The target was an antitoxin SocA-like Panacea domain-containing protein from Thermoplasmatales, possibly a single domain of it. Its site combined a largely hydrophobic helical surface, edged by acidic side chains, with neighbouring loops. The binder was an 89-residue minibinder. All structures and outcomes were computational predictions, untested by experiment.

Target sequence: MSMDYERKILLIGFLKYIGFNRKKIMQEDIDNRIKVQKLVYFGKALGLPLDYDFNLYLYGPYSSGLTKDYFNISDEEWANGKIDIPANVSDLLKQLKGRDALFLEIAATLHSIKTANPDASEDLLINIVTDIKSERLNGKSEAHKYVRDTFNFLKKVKLL

Starting binder sequence: MTPKEELIKYISYVLADLNVMNLELTKELFDSLPEDATPEEVAKKIEELFGPHDQEKLKIIFETLIEIIKENNGSKDLEETFKKYLKKI

The predicted pose of the binder on its target:
Amino acid sequence: MSMDYERKILLIGFLKYIGFNRKKIMQEDIDNRIKVQKLVYFGKALGLPLDYDFNLYLYGPYSSGLTKDYFNISDEEWANGKIDIPANVSDLLKQLKGRDALFLEIAATLHSIKTANPDASEDLLINIVTDIKSERLNGKSEAHKYVRDTFNFLKKVKLL
Amino acid sequence: MTPKEELIKYISYVLADLNVMNLELTKELFDSLPEDATPEEVAKKIEELFGPHDQEKLKIIFETLIEIIKENNGSKDLEETFKKYLKKI
């Protein structure tokens, strides 16, 4: 079994876990693709064996390898997809998988920047992500509220 | 889109990937630039804030921003200004 095949089988198991079926994978839905990118990002951050490299892009952490695998799933591969998710990781992911794409984008951006800058204060992190997302979130005031609320959620669930 | 807005949009590509940018200095960059900052004012402030700390990292910052502007069909004035500052390094 190739390493690319094993990685894809684990991805498919994760997609099933977050509520995707074969039909949903086949749909052209940008929100679904954003959600997959961010949820796989958090799954990896929580220790799942999802071997994708993420870089910070305009819409938060993104992996081109994940996009490649996502669009190259056969029916046979789908049937065999499987991943073991520990209960503590599952409980945390359940709190994320019901969130919309925008929330997950902001959450993953906060997490990615804090991970790269572990000494950053809470205010610095919130303010810089507010600046970065101001245009997307219709202005600095609206962005600040959204980013702060998302940051506080991440602290509450122990992702930050 | 203004040069400041373009900078803020693209800087996220640099922040996490290479550990090149000091986050406090990045926030100072955003706060110190006037909303109507020219391409020259943007480039000069980047040089002033990041240059004293590490000239190699300054080079990487300009190189990365230039590539991102090109890939996203950004401002030619900003791209050329960053190229001018890169040549000085």

Initially, binder helix 1 lay against target L56, Y57, L58, D131 and I132, while helix 2 covered target I113, N117, L124, N127, I128 and D131. Each step made replacements in the template, meaning the best binder so far, and was compared with it.

Step 1 combined T26I and D31F, which were predicted to impair binding greatly. In helix 2, T26 had rested on target I128, and D31 had sat near the like-charged target D131. Adding hydrophobic surface and removing a repulsion might have helped, but the variant could not be placed reliably, and neither replacement could be singled out.

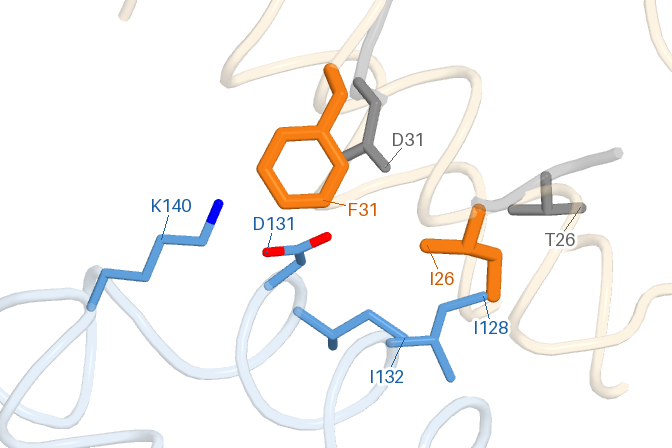
T26I and D31F overlaid on the template pose, with old side chains gray, new ones orange, and target I128, D131, I132 and K140 blue. The close-ups each come from a single predicted structure, whose polar contacts are dashed; only those that persist from model to model count as bonds in the text.

In step 2, N19M came out behind in the prediction. Binder N19, a loop residue, had only grazed target A116, so lost contact hardly explained why the binding mode became uncertain. Asparagine may have suited the loop's shape better.

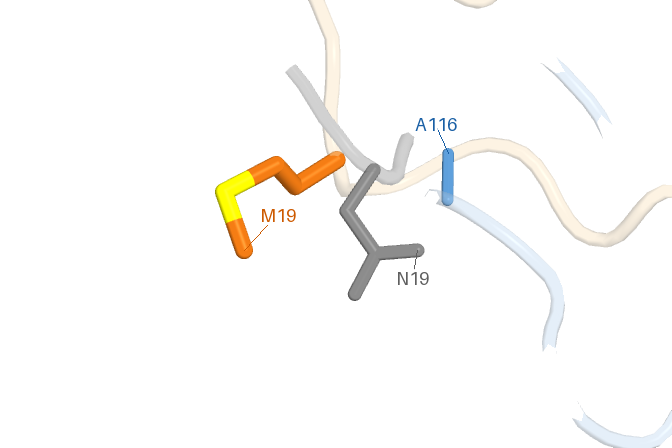
N19M beside target A116.

E24I, in step 3, was predicted to impair binding severely. Binder E24 had leaned on target L124 from helix 2, and isoleucine gave no dependable complex. Despite its hydrophobic neighbour, this position may have needed a flexible, unbranched side chain with a polar tip.

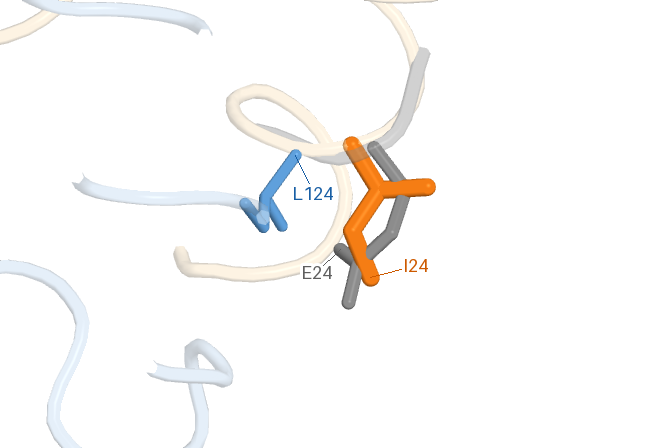
E24I overlaid on the template pose, near target L124.

Step 4 paired K9M with T26Y and came out behind in the prediction. Binder K9 in helix 1 had touched target L58, and T26 had touched target I128. The new contacts were unresolved; either the lost charge or crowding by tyrosine could have been responsible.

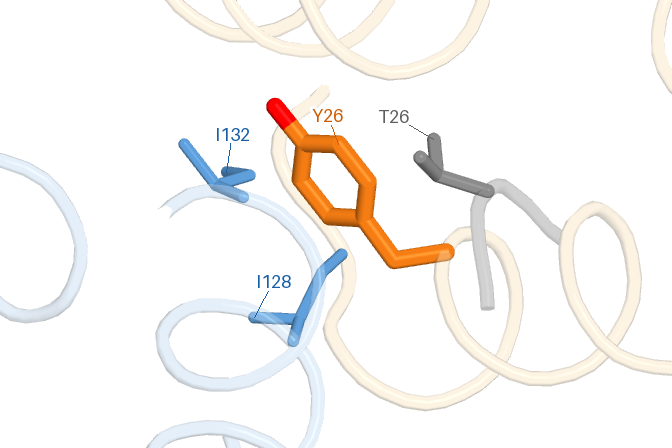
T26Y overlaid on the template pose, near target I128 and I132.

With M21S and K27Y, step 5 fell far behind in the prediction. Both lay in helix 2, where M21 had no consistent contact, but K27 had lain along target L124 and N127 and formed a salt bridge with target D131. Tyrosine could not supply that charge, a possible but unisolated reason for the uncertain docking.

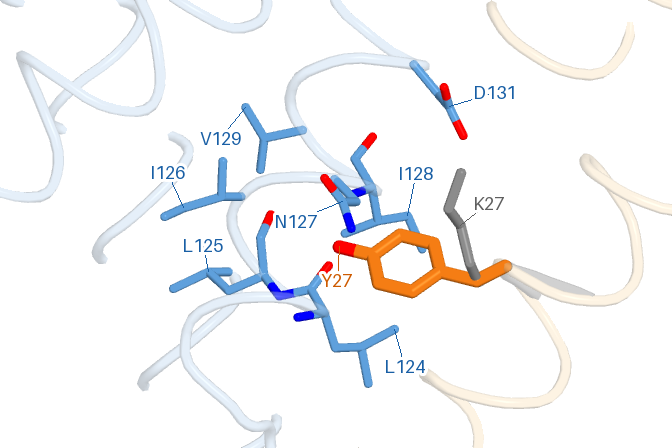
K27Y overlaid on the template pose, near target L124, N127, I128 and D131.

Step 6 introduced Y13F, L23I, E24Q and F30I, leaving predicted binding essentially unchanged, and the template was retained. Binder F13 still met target Y57 and L58, and Q24 still met target L124. Binder I23 exchanged target I113 for A120 while keeping N117, L124 and I128; the smaller I30 kept target D131 but lost I128. These conservative replacements were tolerated together, suggesting that neither the tyrosine hydroxyl nor the glutamate charge was essential.

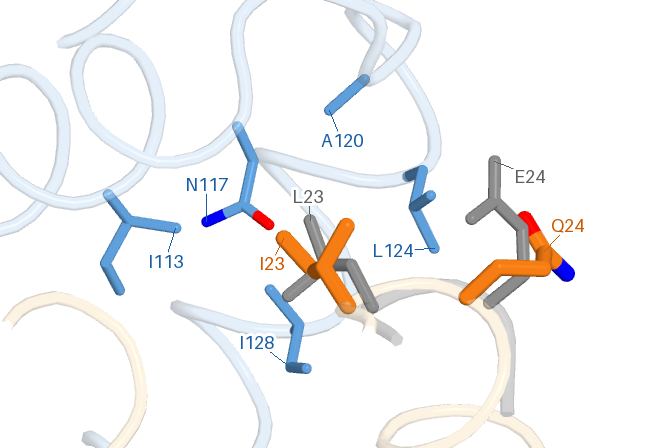
L23I and E24Q among target I113, N117, A120, L124 and I128.

K27N alone, in step 7, was predicted to impair binding, and the complex became poorly defined. Shorter and neutral, asparagine could not reproduce the lysine's salt bridge to target D131 and probably covered less of target L124. Any relief of repulsion from the nearby target K140 apparently failed to compensate.

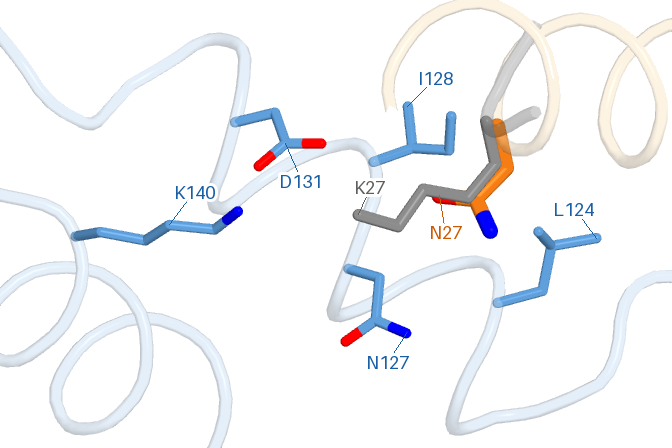
K27N near target L124, N127, D131 and K140.

In step 8, I8K and S12V were predicted to improve binding, and both entered the template. In helix 1, I8 had touched target D131 and I132; K8 gave up I132 but formed a salt bridge with D131, despite approaching target K140. Binder V12 kept the serine's contacts with target L56 and I132, now offering them a nonpolar surface. Elsewhere, binder F30 shifted from target I128 to I132, and K9 left target L58. Both replacements suited their surroundings, but their contributions were not separated.

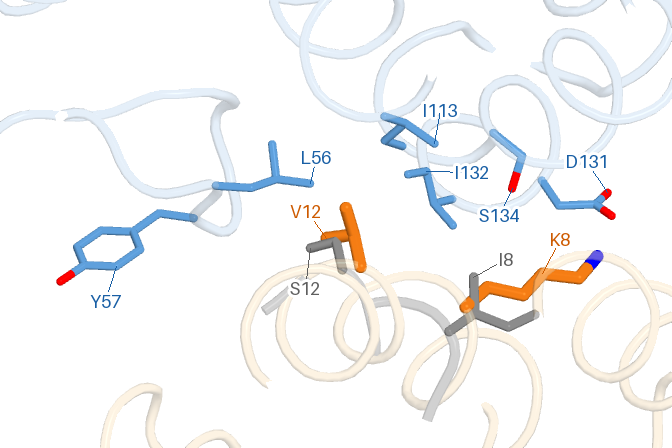
I8K and S12V near target L56, Y57, D131 and I132.

Step 9 brought together K8R, Y10S, L23V and T26S, which came out far behind in the prediction. Arginine preserved the charge facing target D131. The other replacements shrank side chains that had touched target L58 (from Y10), I113, N117, L124 and I128 (from L23), and I128 (from T26). Thinner packing was a plausible cause, although no reliable complex was available to show it.

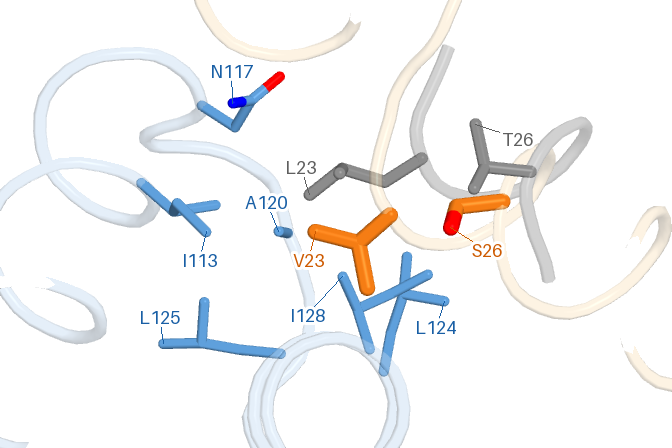
L23V and T26S overlaid on the template pose, near target I113, N117, L124 and I128.

A large predicted impairment of binding followed K8Q and N19T in step 10. Glutamine removed the charge that had paired with target D131, while binder N19 had no persistent contact to lose. The docking was uncertain, and because N19M alone had been unfavorable, the lost salt bridge could not take all the blame.

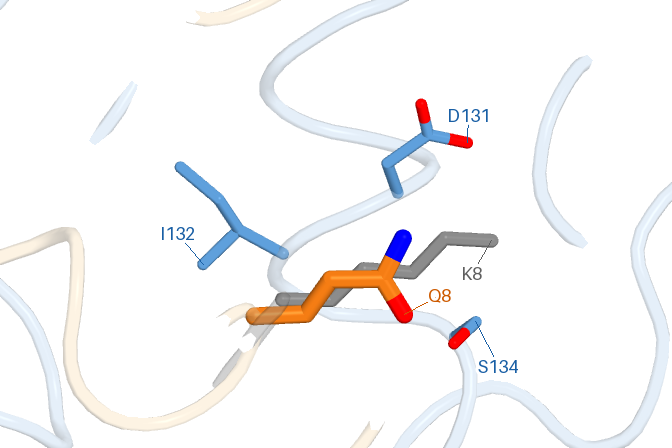
K8Q near target D131, I132 and S134.

Step 11 combined Y13Q, L15V, V20T and N22E and came out far ahead in the prediction; all were carried forward. In helix 1, Q13 kept the tyrosine's contact with target Y57 and added a hydrogen bond to the backbone of target L58. Binder V15 reached target I113, whereas L15 had made no regular contact. In helix 2, V20 had merely brushed target N117, but T20 formed backbone and other hydrogen bonds with it, hydrogen-bonded to target D119, and rested against D119 and A120. Binder position 22 remained off the interface.

Elsewhere, binder L18 gained a backbone hydrogen bond to target N117, V12 reached target L58, and L23 lost target I113. Polar groups meeting the target's loops probably helped, though no replacement was tested alone.

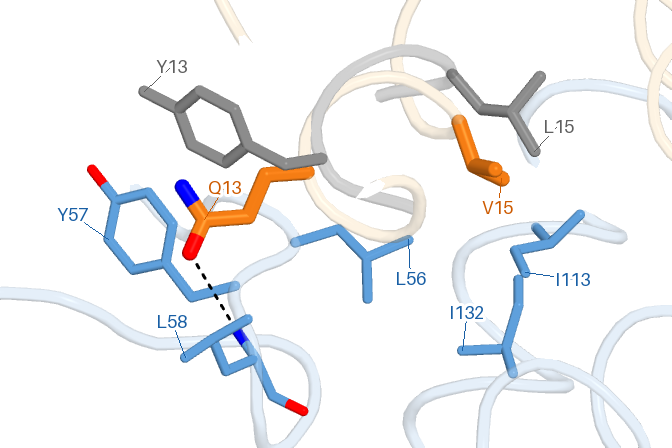
Y13Q and L15V near target L56, Y57, L58 and I113.

K8H, Y10L, L23Q and F30Q, in step 12, were predicted to impair binding greatly. Histidine, mostly neutral, was a poor substitute for the lysine paired with target D131. Binder Y10 had touched target L58, L23 target N117, and F30 target D131 and I132. The polar glutamines may have suited this largely hydrophobic surface poorly, but the variant's position was too uncertain to tell.

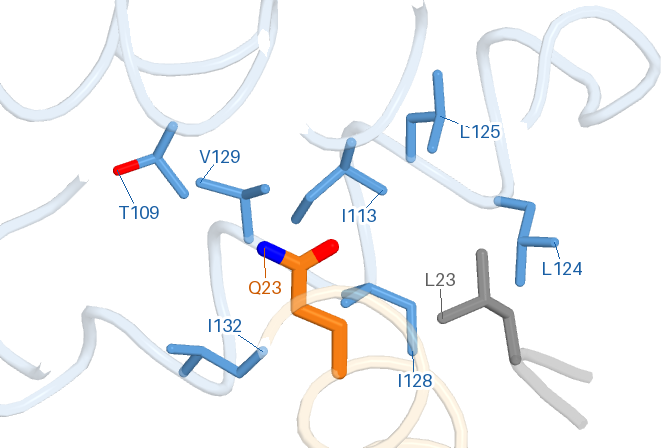
L23Q overlaid on the template pose, near target I113, L124, I128 and I132.

In step 13, L23G by itself came out far behind in the prediction, with no well-defined interface. Binder L23 had rested against target N117. Glycine removed that side chain and tends to destabilize helices, so both packing and helix 2 may have suffered.

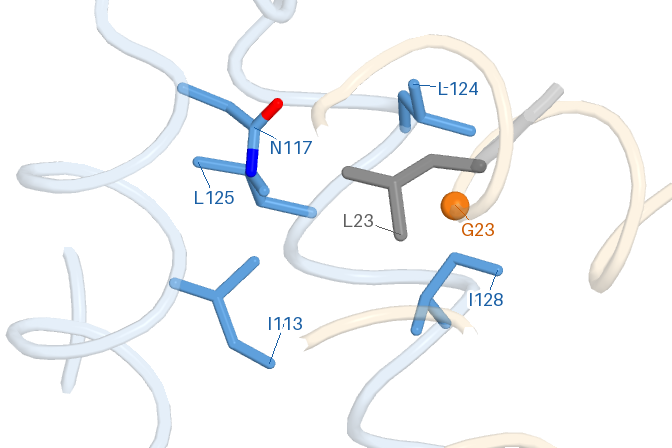
L23G overlaid on the template pose, near target I113, N117, L124 and I128.

Step 14 made K8F, K9R, Q13M and L18V, and was predicted to impair binding sharply. Phenylalanine could not form the salt bridge to target D131, nor methionine a comparable hydrogen bond to target L58. Arginine kept the charge of K9, which by then touched target L58 and paired with target E135. Valine might have disturbed the binder loop's backbone bond to target N117. Without a credible complex, these causes remained inseparable.

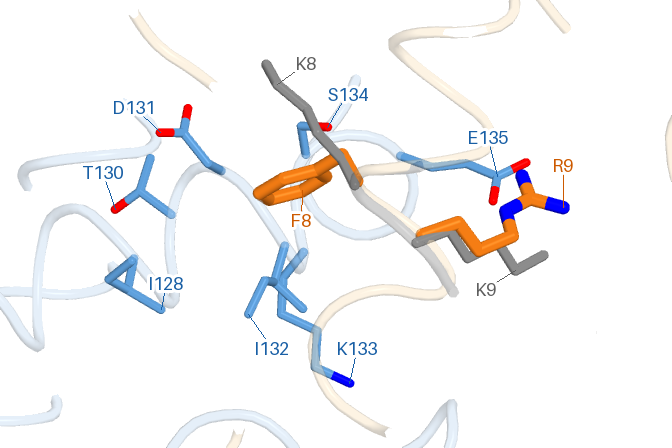
K8F and K9R overlaid on the template pose, near target D131, I132 and E135.

M21E, in step 15, was predicted to improve binding and joined the template. Neither side chain made lasting contact with the target, so contacts did not explain the gain. Glutamate near the start of helix 2 may have stabilized that helix.

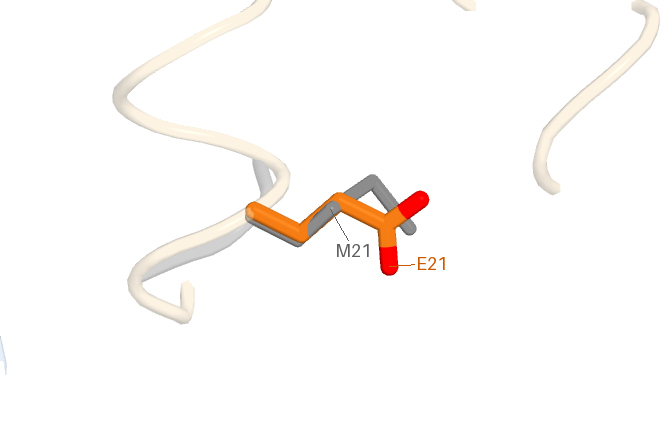
M21E, with no target residue close enough to be drawn.

Step 16 introduced K9N, A16D, N19Y and L23F, which came out far behind in the prediction and left the docking unresolved. Asparagine removed the charge paired with target E135, and aspartate put a charge where A16 had met the hydrophobic target L56. Bulky rings replaced N19, which had skimmed target N117, and L23, which had touched target N117 and L124. Any of these could have contributed.

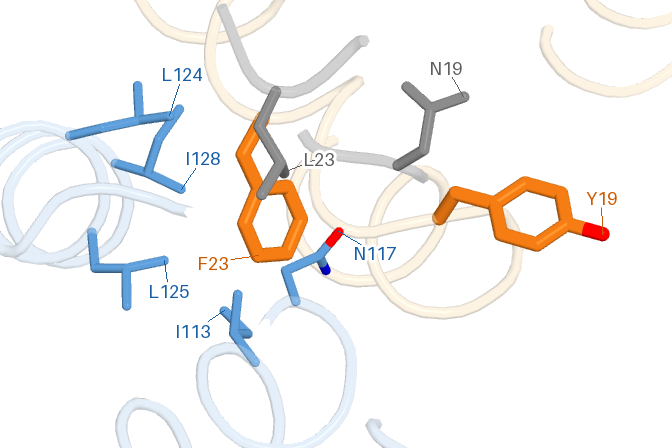
N19Y and L23F overlaid on the template pose, near target I113, N117, L124 and I128.

The best design was that of step 15, carrying I8K, S12V, Y13Q, L15V, V20T, M21E and N22E. It came out far ahead of the start in the prediction, with a confidently modelled interface.

Final binder sequence: MTPKEELKKYIVQVVADLNTEELELTKELFDSLPEDATPEEVAKKIEELFGPHDQEKLKIIFETLIEIIKENNGSKDLEETFKKYLKKI

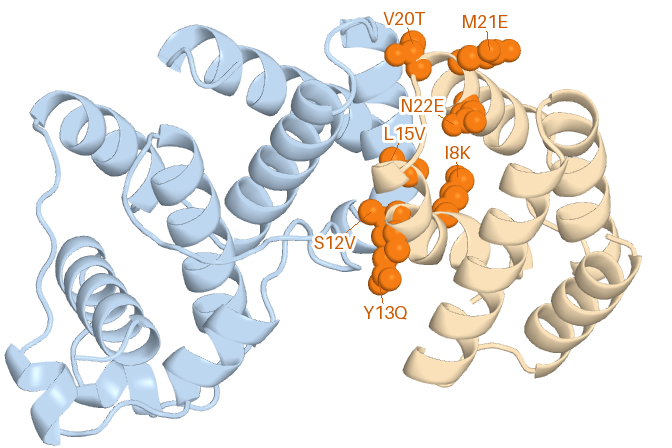
The final complex, with the target pale blue, the binder pale orange, and side chains differing from the start as orange spheres.

Overall, the predictions favored a hydrophobic centre with charged and polar edges. Small nonpolar binder residues V12, V15 and A16 covered target L56, L58, I113 and I132, supported by Y10, T26 and F30 against target L58, I128 and I132, respectively. Lysines at binder positions 8 and 9 paired with target D131 and E135. Binder L18 and T20 made backbone hydrogen bonds to target N117, and Q13 lay against target Y57, although the other hydrogen bonds seen in step 11 did not persist. Around target L124, the predictions favored a medium aliphatic side chain at binder position 23, glutamate or glutamine at 24, and lysine at 27, which ultimately kept its packing without its salt bridge. Away from the target, they favored glutamate at 21.

The clearest replacements to avoid, each unfavorable alone in the prediction, were N19M, L23G, E24I and K27N. Removing the charge at binder positions 8 or 9, or replacing T26, also accompanied predicted losses, but only in combination with other changes.